# Side-chain replacements in a minibinder against a RelE/ParE family toxin

The surface covered by this binder was mostly helical, with a strand along one edge: a patch of aromatic and aliphatic side chains bordered by lysines and glutamates. It belonged to a type II toxin-antitoxin system RelE/ParE family toxin from a Bacteroidota bacterium. All structures and binding outcomes here were computed, and none came from an assay.

Target sequence: MAGIKDIIWTDKSKNDLKNIYEFISYTVNEKKVFDTISKIIEKVEILYKTPKAGQREPKFEELKKEYRRLIEQHCKIVYHIMEDPVYINRVFDSRQNPGKLTIK

Starting binder, 89 residues: DRRERIRRIVKVFRLFLVNARKAEKIAKRIKRLLRKDGKRGKKKIIPKLAERYQKLKKRLNMIFEALINALSGDDDEAYDAFEEAFEED

Computed backbone of the complex, before any changes:
Amino acid sequence: MAGIKDIIWTDKSKNDLKNIYEFISYTVNEKKVFDTISKIIEKVEILYKTPKAGQREPKFEELKKEYRRLIEQHCKIVYHIMEDPVYINRVFDSRQNPGKLTIK
Amino acid sequence: DRRERIRRIVKVFRLFLVNARKAEKIAKRIKRLLRKDGKRGKKKIIPKLAERYQKLKKRLNMIFEALINALSGDDDEAYDAFEEAFEED
């Protein structure tokens, strides 16, 4: 499959990363922050070559876009594919707030 | 360009790691001193170590903001926040 040129992080996904950073900073050491955030970004970088690597996310099928998810440890990365680019919509950490999954 | 954005992200990650290791060393030193129950004048050194730790935490927050800005391709803001983190110390 031909690669994509751009991955765009939405404002919500960037805010999700900030919340994960703050949560880990207060509950665990700073090395854990680095490991967690770098692994999330590395996982997303796979999408440049393989945008359909994630499993389809049927929860959002009514939005008429191809939503998919990647799993990295305790984090769920929700994204959708346009012609070019891929948009990273959300990054959910299951340890923080498992019942607050929305896209809005 | 993707190649340039990845280069900047890697640079910011390396900087974060260096400072995070410094913060961990200071936190471990404070933890060790607290276990010794205040003998031998550790009341003088612990507040100074805590101050250094807080400065590093502030720097780590600024470096993390630079990472977030680099993800969106806003290189000018990411660079300014990055430099500001180092100019304080």
């Amino acid at each position: 499959m031909a690669g994509i040129k751009d991955i765009i992080w939405t404002d919500k996904s960037k805010n999700d990363l900030k919340n994960i950073y703050e949560f880990i900073s207060y509950t665990v050491n700073e090395k854990k922050v680095f490991d967690t955030i770098s692994k999330i970004i590395e996982k997303v970088e796979i999408l440049y070559k393989t945008p359909k690597a994630g499993q389809r996310e049927p929860k959002f099928e009514e939005l008429k876009k191809e939503y998919r998810r990647l799993i990295e440890q305790h984090c769920k990365i929700v994204y959708h594919i346009m012609e070019d680019p891929v948009y990273i919509n959300r990054v959910f950490d299951s340890r923080q707030n498992p019942g607050k999954l929305t896209i809005k | 360009d993707r190649r340039e954005r990845i280069r900047r992200i890697v640079k910011v990650f390396r900087l974060f790691l260096v400072n995070a290791r410094k913060a961990e060393k200071i936190a471990k030193r404070i933890k060790r001193l607290l276990r010794k129950d205040g003998k031998r004048g550790k009341k003088k050194i612990i507040p100074k170590l805590a101050e250094r730790y807080q400065k590093l935490k502030k720097r780590l927050n600024m470096i993390f903001e630079a990472l977030i800005n680099a993800l969106s391709g806003d290189d000018d803001e990411a660079y300014d926040a990055f430099e500001e983190a180092f100019e304080e110390d």

The binder lay against the target with its first two helices. Each mutant was made from the running best, initially this starting design.

## K to L at position 57

Looking at this replacement, the predicted verdict was strongly unfavorable. In binder helix 2, K57 had formed a salt bridge with target E30, whereas leucine made no lasting contact. The binder shifted, and helix 1 lost contacts with target F34, I37 and E45, so the damage may have reflected more than one missing charge pair.

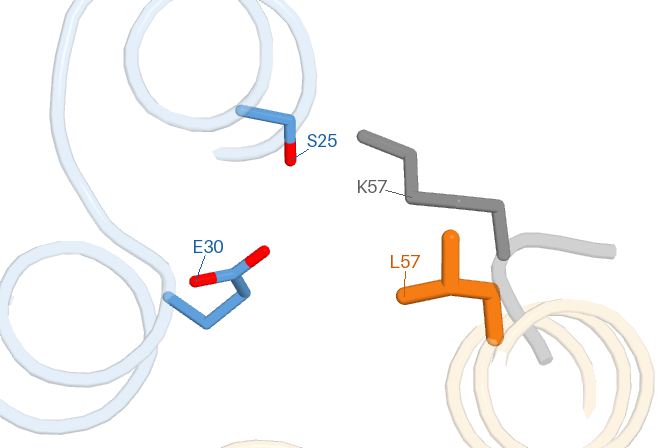
K to L at position 57, with the old side chain gray, the new one orange, and target S25 and E30 blue. Here and below, any dashes link polar atoms that lie close in one sampled model; only those that persist from model to model count as bonds in the text.

## R to T at position 21 and I to L at position 68

With these replacements, predicted binding improved, and the mutant became the running best. Binder T21 grazed target K31, where arginine had made no stable contact. Binder L68 kept isoleucine's packing against target K14 and L17 but lost K18. These small changes did not explain the gain or show which replacement supplied it.

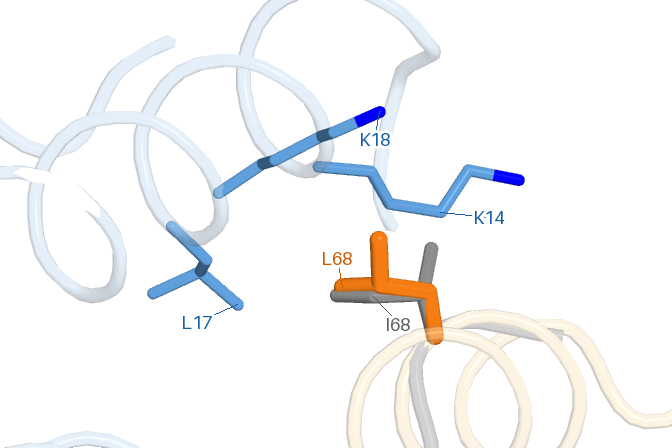
I to L at position 68, beside target K14, L17 and K18.

## Y to R at position 53

Against the running best, this replacement kept predicted affinity near baseline and was not retained. Binder Y53 had rested on target V28 and hydrogen-bonded to E30, while arginine only brushed E30. Binder K57 also lost its bonds to target S25 and E30, and binder R5 gained a salt bridge with target D6. The lost contacts were apparently dispensable or compensated.

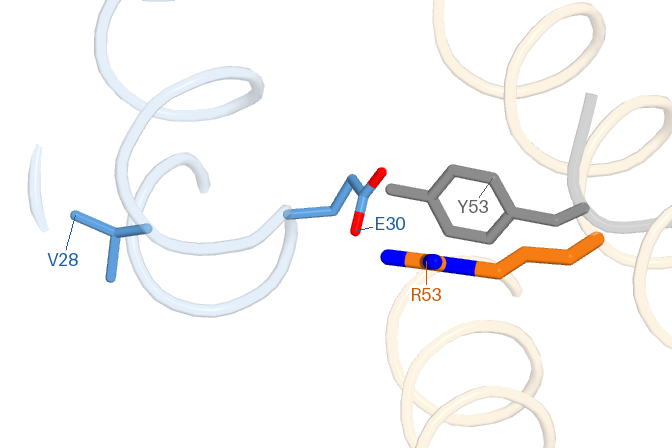
Y to R at position 53, beside target V28 and E30.

## L to E at position 67

Here the replacement greatly diminished modelled binding. Binder L67, in helix 2, had packed against target I41. Glutamate hardly engaged that residue, and the binder moved. A likely reason was the cost of drawing a carboxylate out of water against a nonpolar side chain.

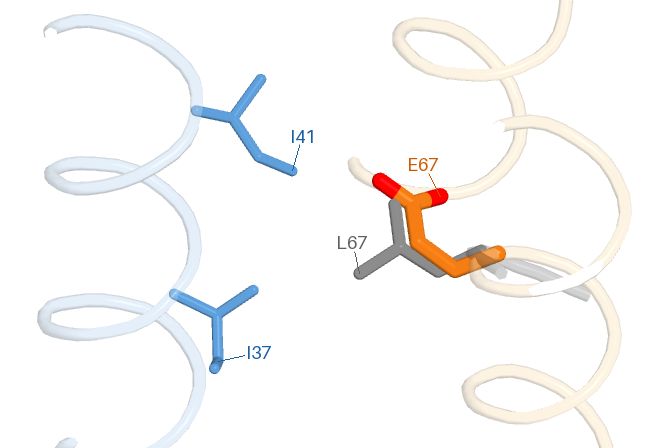
L to E at position 67, beside target I37 and I41.

## E to M at position 24 and Y to W at position 53

With this pair, computed binding came out far weaker than for the running best. Binder E24 had formed a salt bridge with target K31, and binder Y53 had contacted target V28 and E30. The mutant could not be placed reliably, so lost charge and added bulk remained only possible causes.

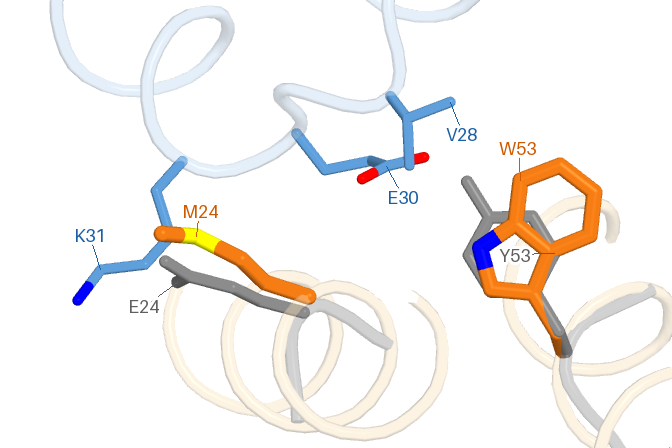
E to M at position 24 and Y to W at position 53, overlaid on the earlier pose with target V28, E30 and K31.

## K to W at position 57

In this mutant, predicted recognition of the target was poorer. Binder K57 had bonded to the backbone of target S25 and paired with target E30. Tryptophan packed against both instead, but the binder shifted and its R2 lost a salt bridge with target E45. A flexible cation seemed to suit this polar edge better than a large ring.

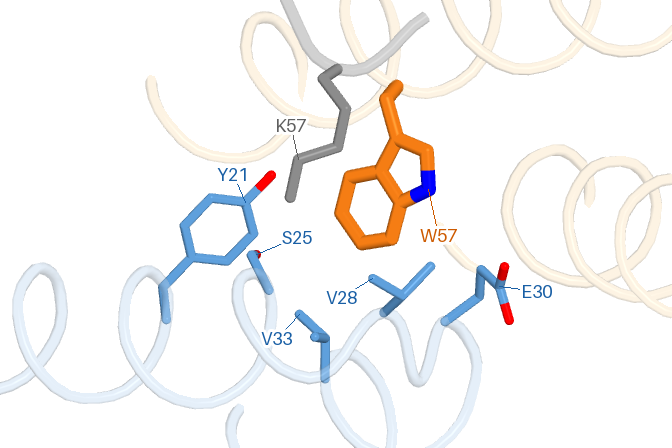
K to W at position 57, beside target Y21, S25, V28, E30 and V33.

## F to D at position 13

For this replacement, the predicted verdict was neutral, and the running best stood. Binder F13, in helix 1, had covered target F34, I37, S38 and I41, while aspartate only skimmed F34 and S38. Binder F16 picked up target I37, perhaps compensating. Despite its broad contact, the ring at position 13 appeared to bring little net benefit.

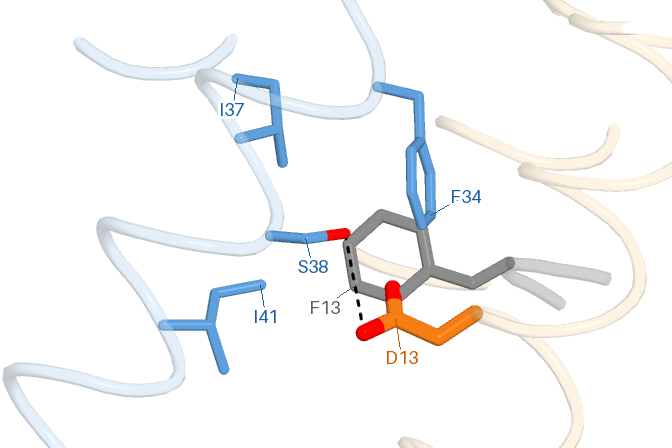
F to D at position 13, beside target F34, I37, S38 and I41.

## F to Y at position 64 and L to M at position 71

Predicted binding suffered badly with these replacements. Binder F64 had sat among target L17, K18, Y21 and I37, and binder L71 against target W9 and I41. No dependable arrangement emerged for the mutant. Burying a hydroxyl or introducing a more flexible chain could have disturbed this packing, but neither was tested alone.

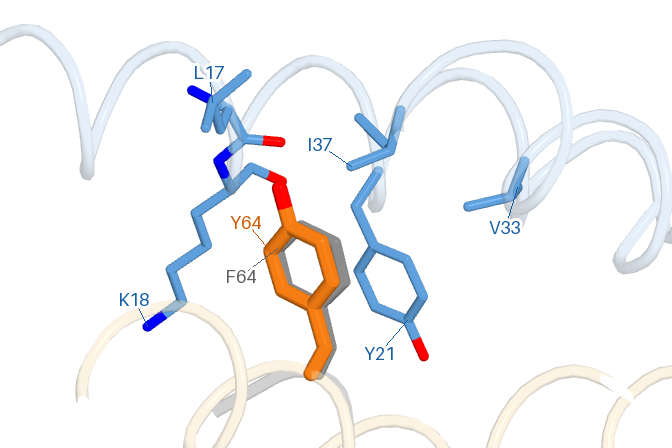
F to Y at position 64, beside target L17, K18, Y21, V33 and I37.

## K to M at position 57 and L to M at position 68

Relative to the running best, this pair sharply lowered predicted affinity. Methionine lacked the charged amine that binder K57 had offered target S25 and E30, and the second replacement altered the side chain facing target K14 and L17. The mutant's placement was too uncertain to reveal new contacts or assign blame.

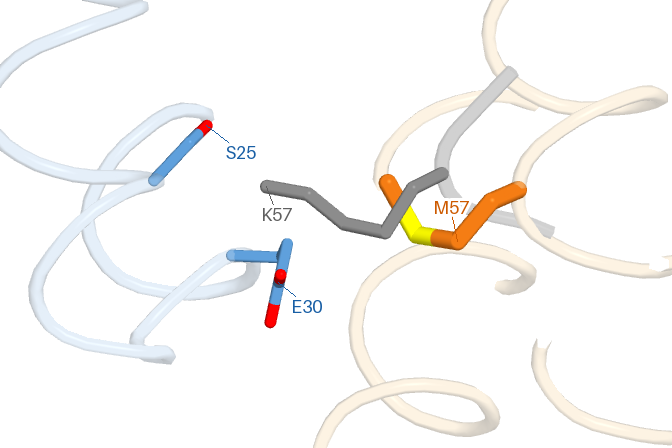
K to M at position 57, overlaid on the earlier pose with target S25 and E30.

## R to L at position 5 and F to S at position 13

Here modelled binding was greatly diminished. Binder R5 had hydrogen-bonded to the target's I7 backbone and Y48 and paired with its E45, and leucine kept none of this. Binder S13 held only target F34, and the pose changed. Since aspartate had been tolerated at position 13, losing the arginine was the likelier cause, though this was not isolated.

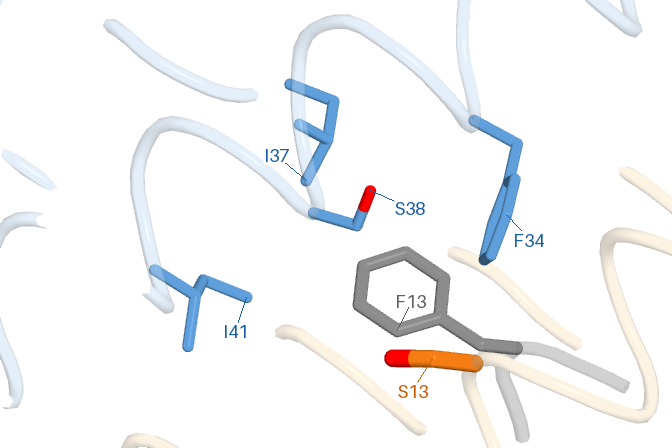
F to S at position 13, beside target F34, I37, S38 and I41.

## F to Y at position 16 and L to R at position 60

With these replacements, predicted binding came out weaker than for the running best. Both binder positions kept their packing, while Y16 added a hydrogen bond to target E30 and R60 bonded to target Y21 and E30. Contacts near the binder's N terminus also rearranged. The new polar bonds may not have repaid the cost of shedding water.

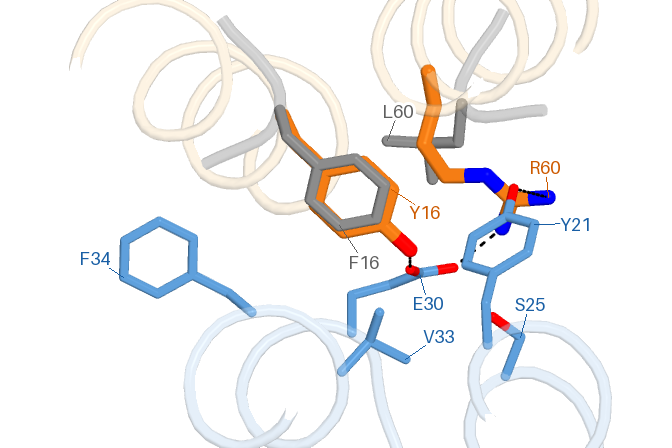
F to Y at position 16 and L to R at position 60, beside target Y21, S25, E30, V33 and F34.

## Y to H at position 53 and L to A at position 67

In this mutant, computed recognition of the target was poorer. Binder H53 lost tyrosine's contacts with target V28 and E30, and binder A67 no longer reached target I41. Given the earlier tolerance for arginine at position 53, the missing leucine seemed the more plausible cause.

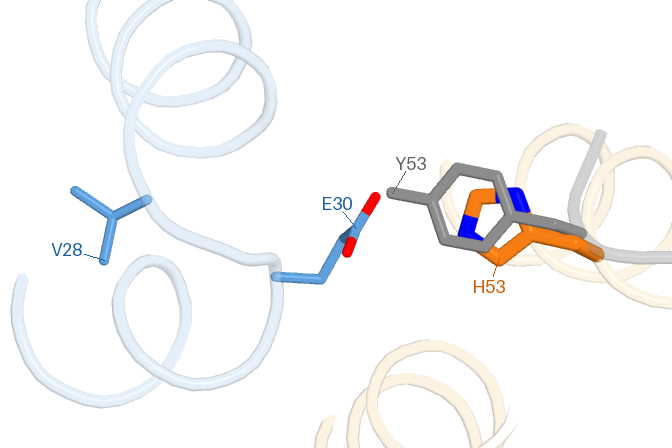
Y to H at position 53, beside target V28 and E30.

## R to K at position 2 and E to A at position 24

Looking at this pair, the predicted verdict was unfavorable. Binder K2 lay against target K5 and Y48 but lacked arginine's salt bridge with target E45. Binder A24 could not replace glutamate's bridge with target K31. Helix 1 thus lost two widely spaced charge pairs, either of which could have mattered.

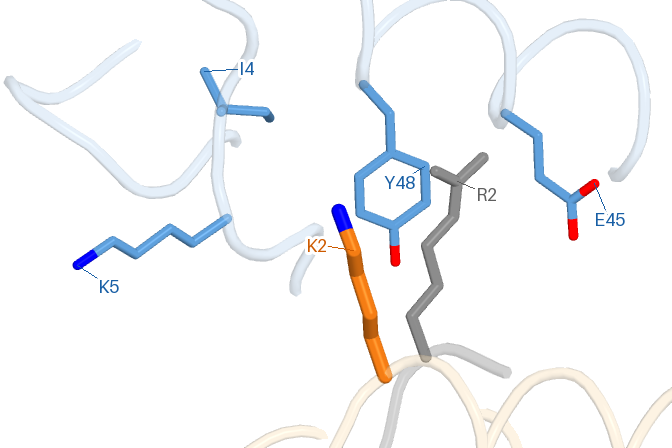
R to K at position 2, beside target I4, K5, E45 and Y48.

## F to L at position 13

Predicted binding improved with this replacement, which joined the running best. Binder L13 kept contact with target F34 and S38 but gave up I37 and I41, while binder R5 gained a salt bridge with target D6. A smaller nonpolar side chain may have let the helix settle more comfortably without introducing aspartate's charge.

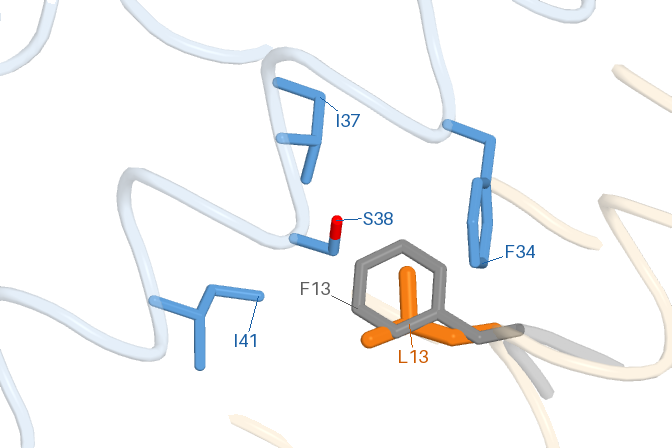
F to L at position 13, beside target F34, I37, S38 and I41.

## F to L at position 16 and L to M at position 17

With the running best as the baseline, these replacements lowered predicted affinity. Binder F16 had spanned target Y21, V33 and F34, whereas leucine reached only F34. Binder M17 added target D35 to the existing K31 and F34 contacts, but binder R2 and E24 lost their salt bridges. The ring's reach may have mattered more here than at position 13.

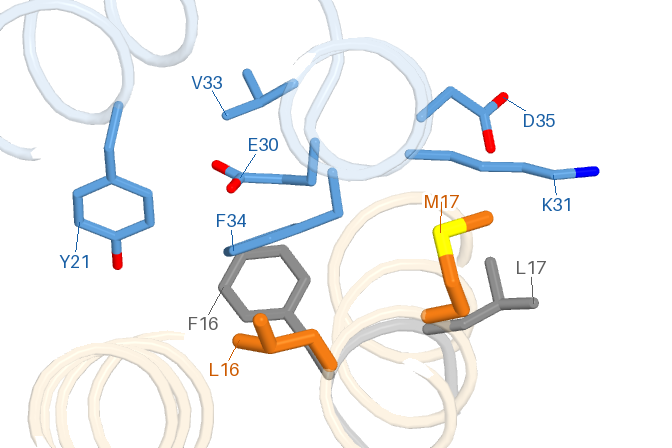
F to L at position 16 and L to M at position 17, beside target Y21, E30, K31, V33, F34 and D35.

## I to L at position 6 and Y to R at position 53

Here modelled binding was enhanced, and both replacements were carried forward. Binder L6 packed against target E45, as isoleucine had. Binder R53 gave up tyrosine's contacts with target V28 and E30, while binder F16 gained contact with E30. Arginine alone had been neutral in an earlier background, hinting at leucine or the combination, but the contacts offered no clear explanation.

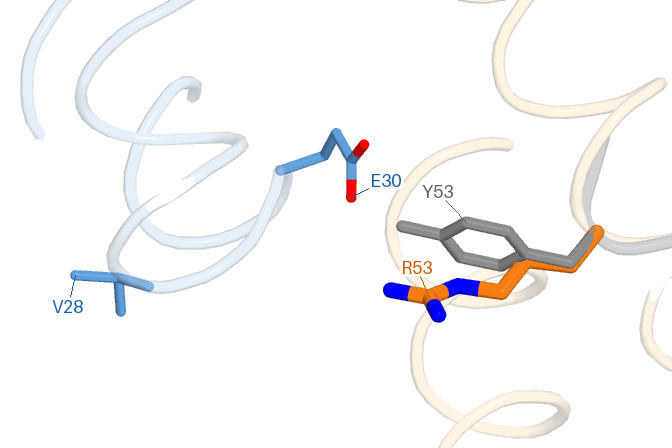
Y to R at position 53, beside target V28 and E30.

## E to D at position 84

With this replacement, predicted binding came out about equal to the running best, which stayed unchanged. Position 84 lay in binder helix 3, and neither acid made a persistent target contact, so shortening the side chain presumably mattered little.

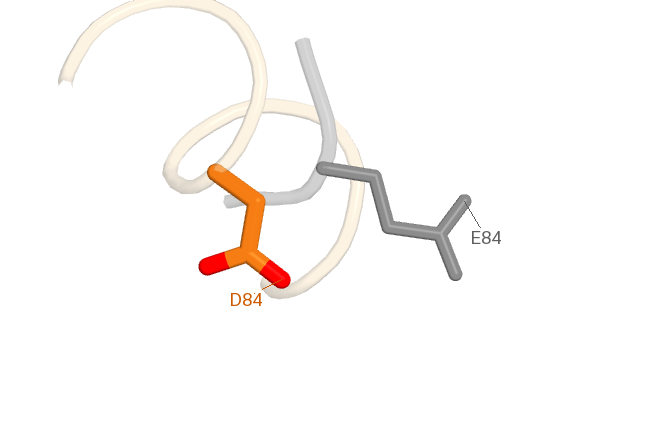
E to D at position 84, with the old binder overlaid on the new pose and no target residue near enough to draw.

## The overall best design

The best design carried leucines at positions 6, 13 and 68, threonine at 21 and arginine at 53. Its predicted binding was far better than the starting design's, and its interface was modelled with confidence.

Final binder: DRRERLRRIVKVLRLFLVNATKAEKIAKRIKRLLRKDGKRGKKKIIPKLAERRQKLKKRLNMIFEALLNALSGDDDEAYDAFEEAFEED

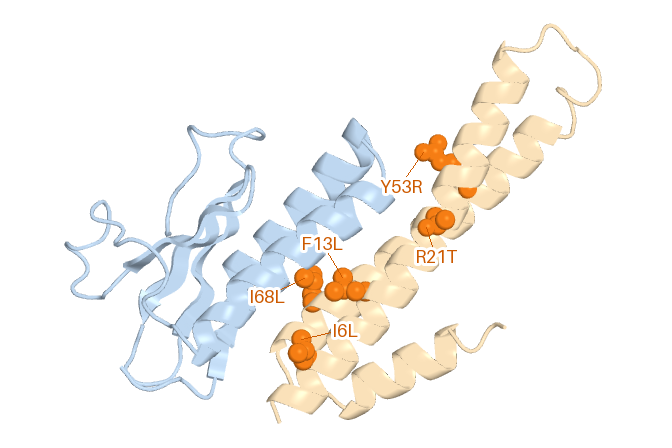
The whole final complex, with the target pale blue, the binder pale orange, and side chains that differ from the start as orange spheres.

## What this target wanted from a binder

The predictions favored a nonpolar center. On binder helix 2, F64 and leucines 67, 68 and 71 covered the patch around target W9, L17, Y21, I37 and I41. On helix 1, they favored leucine at 13 and, judging from paired replacements, phenylalanine at 16, both against target F34.

Around that center, the favored design kept complementary polar groups: binder R2 and R5 by target E45 and Y48, and binder E24 by target K31. Binder N61, E65 and S72 bonded to target Y21, K18 and K14, respectively, but were never varied. Lysine remained preferable at binder position 57 despite having no steady contact in the final model, whereas position 53 did not need its tyrosine.

The predictions argued against an acid at binder position 67 and nonpolar residues at 57. Less directly, they disfavored removing the peripheral charges or adding hydroxyls to binder F16 and F64. Extra contacts alone were a poor guide to predicted affinity.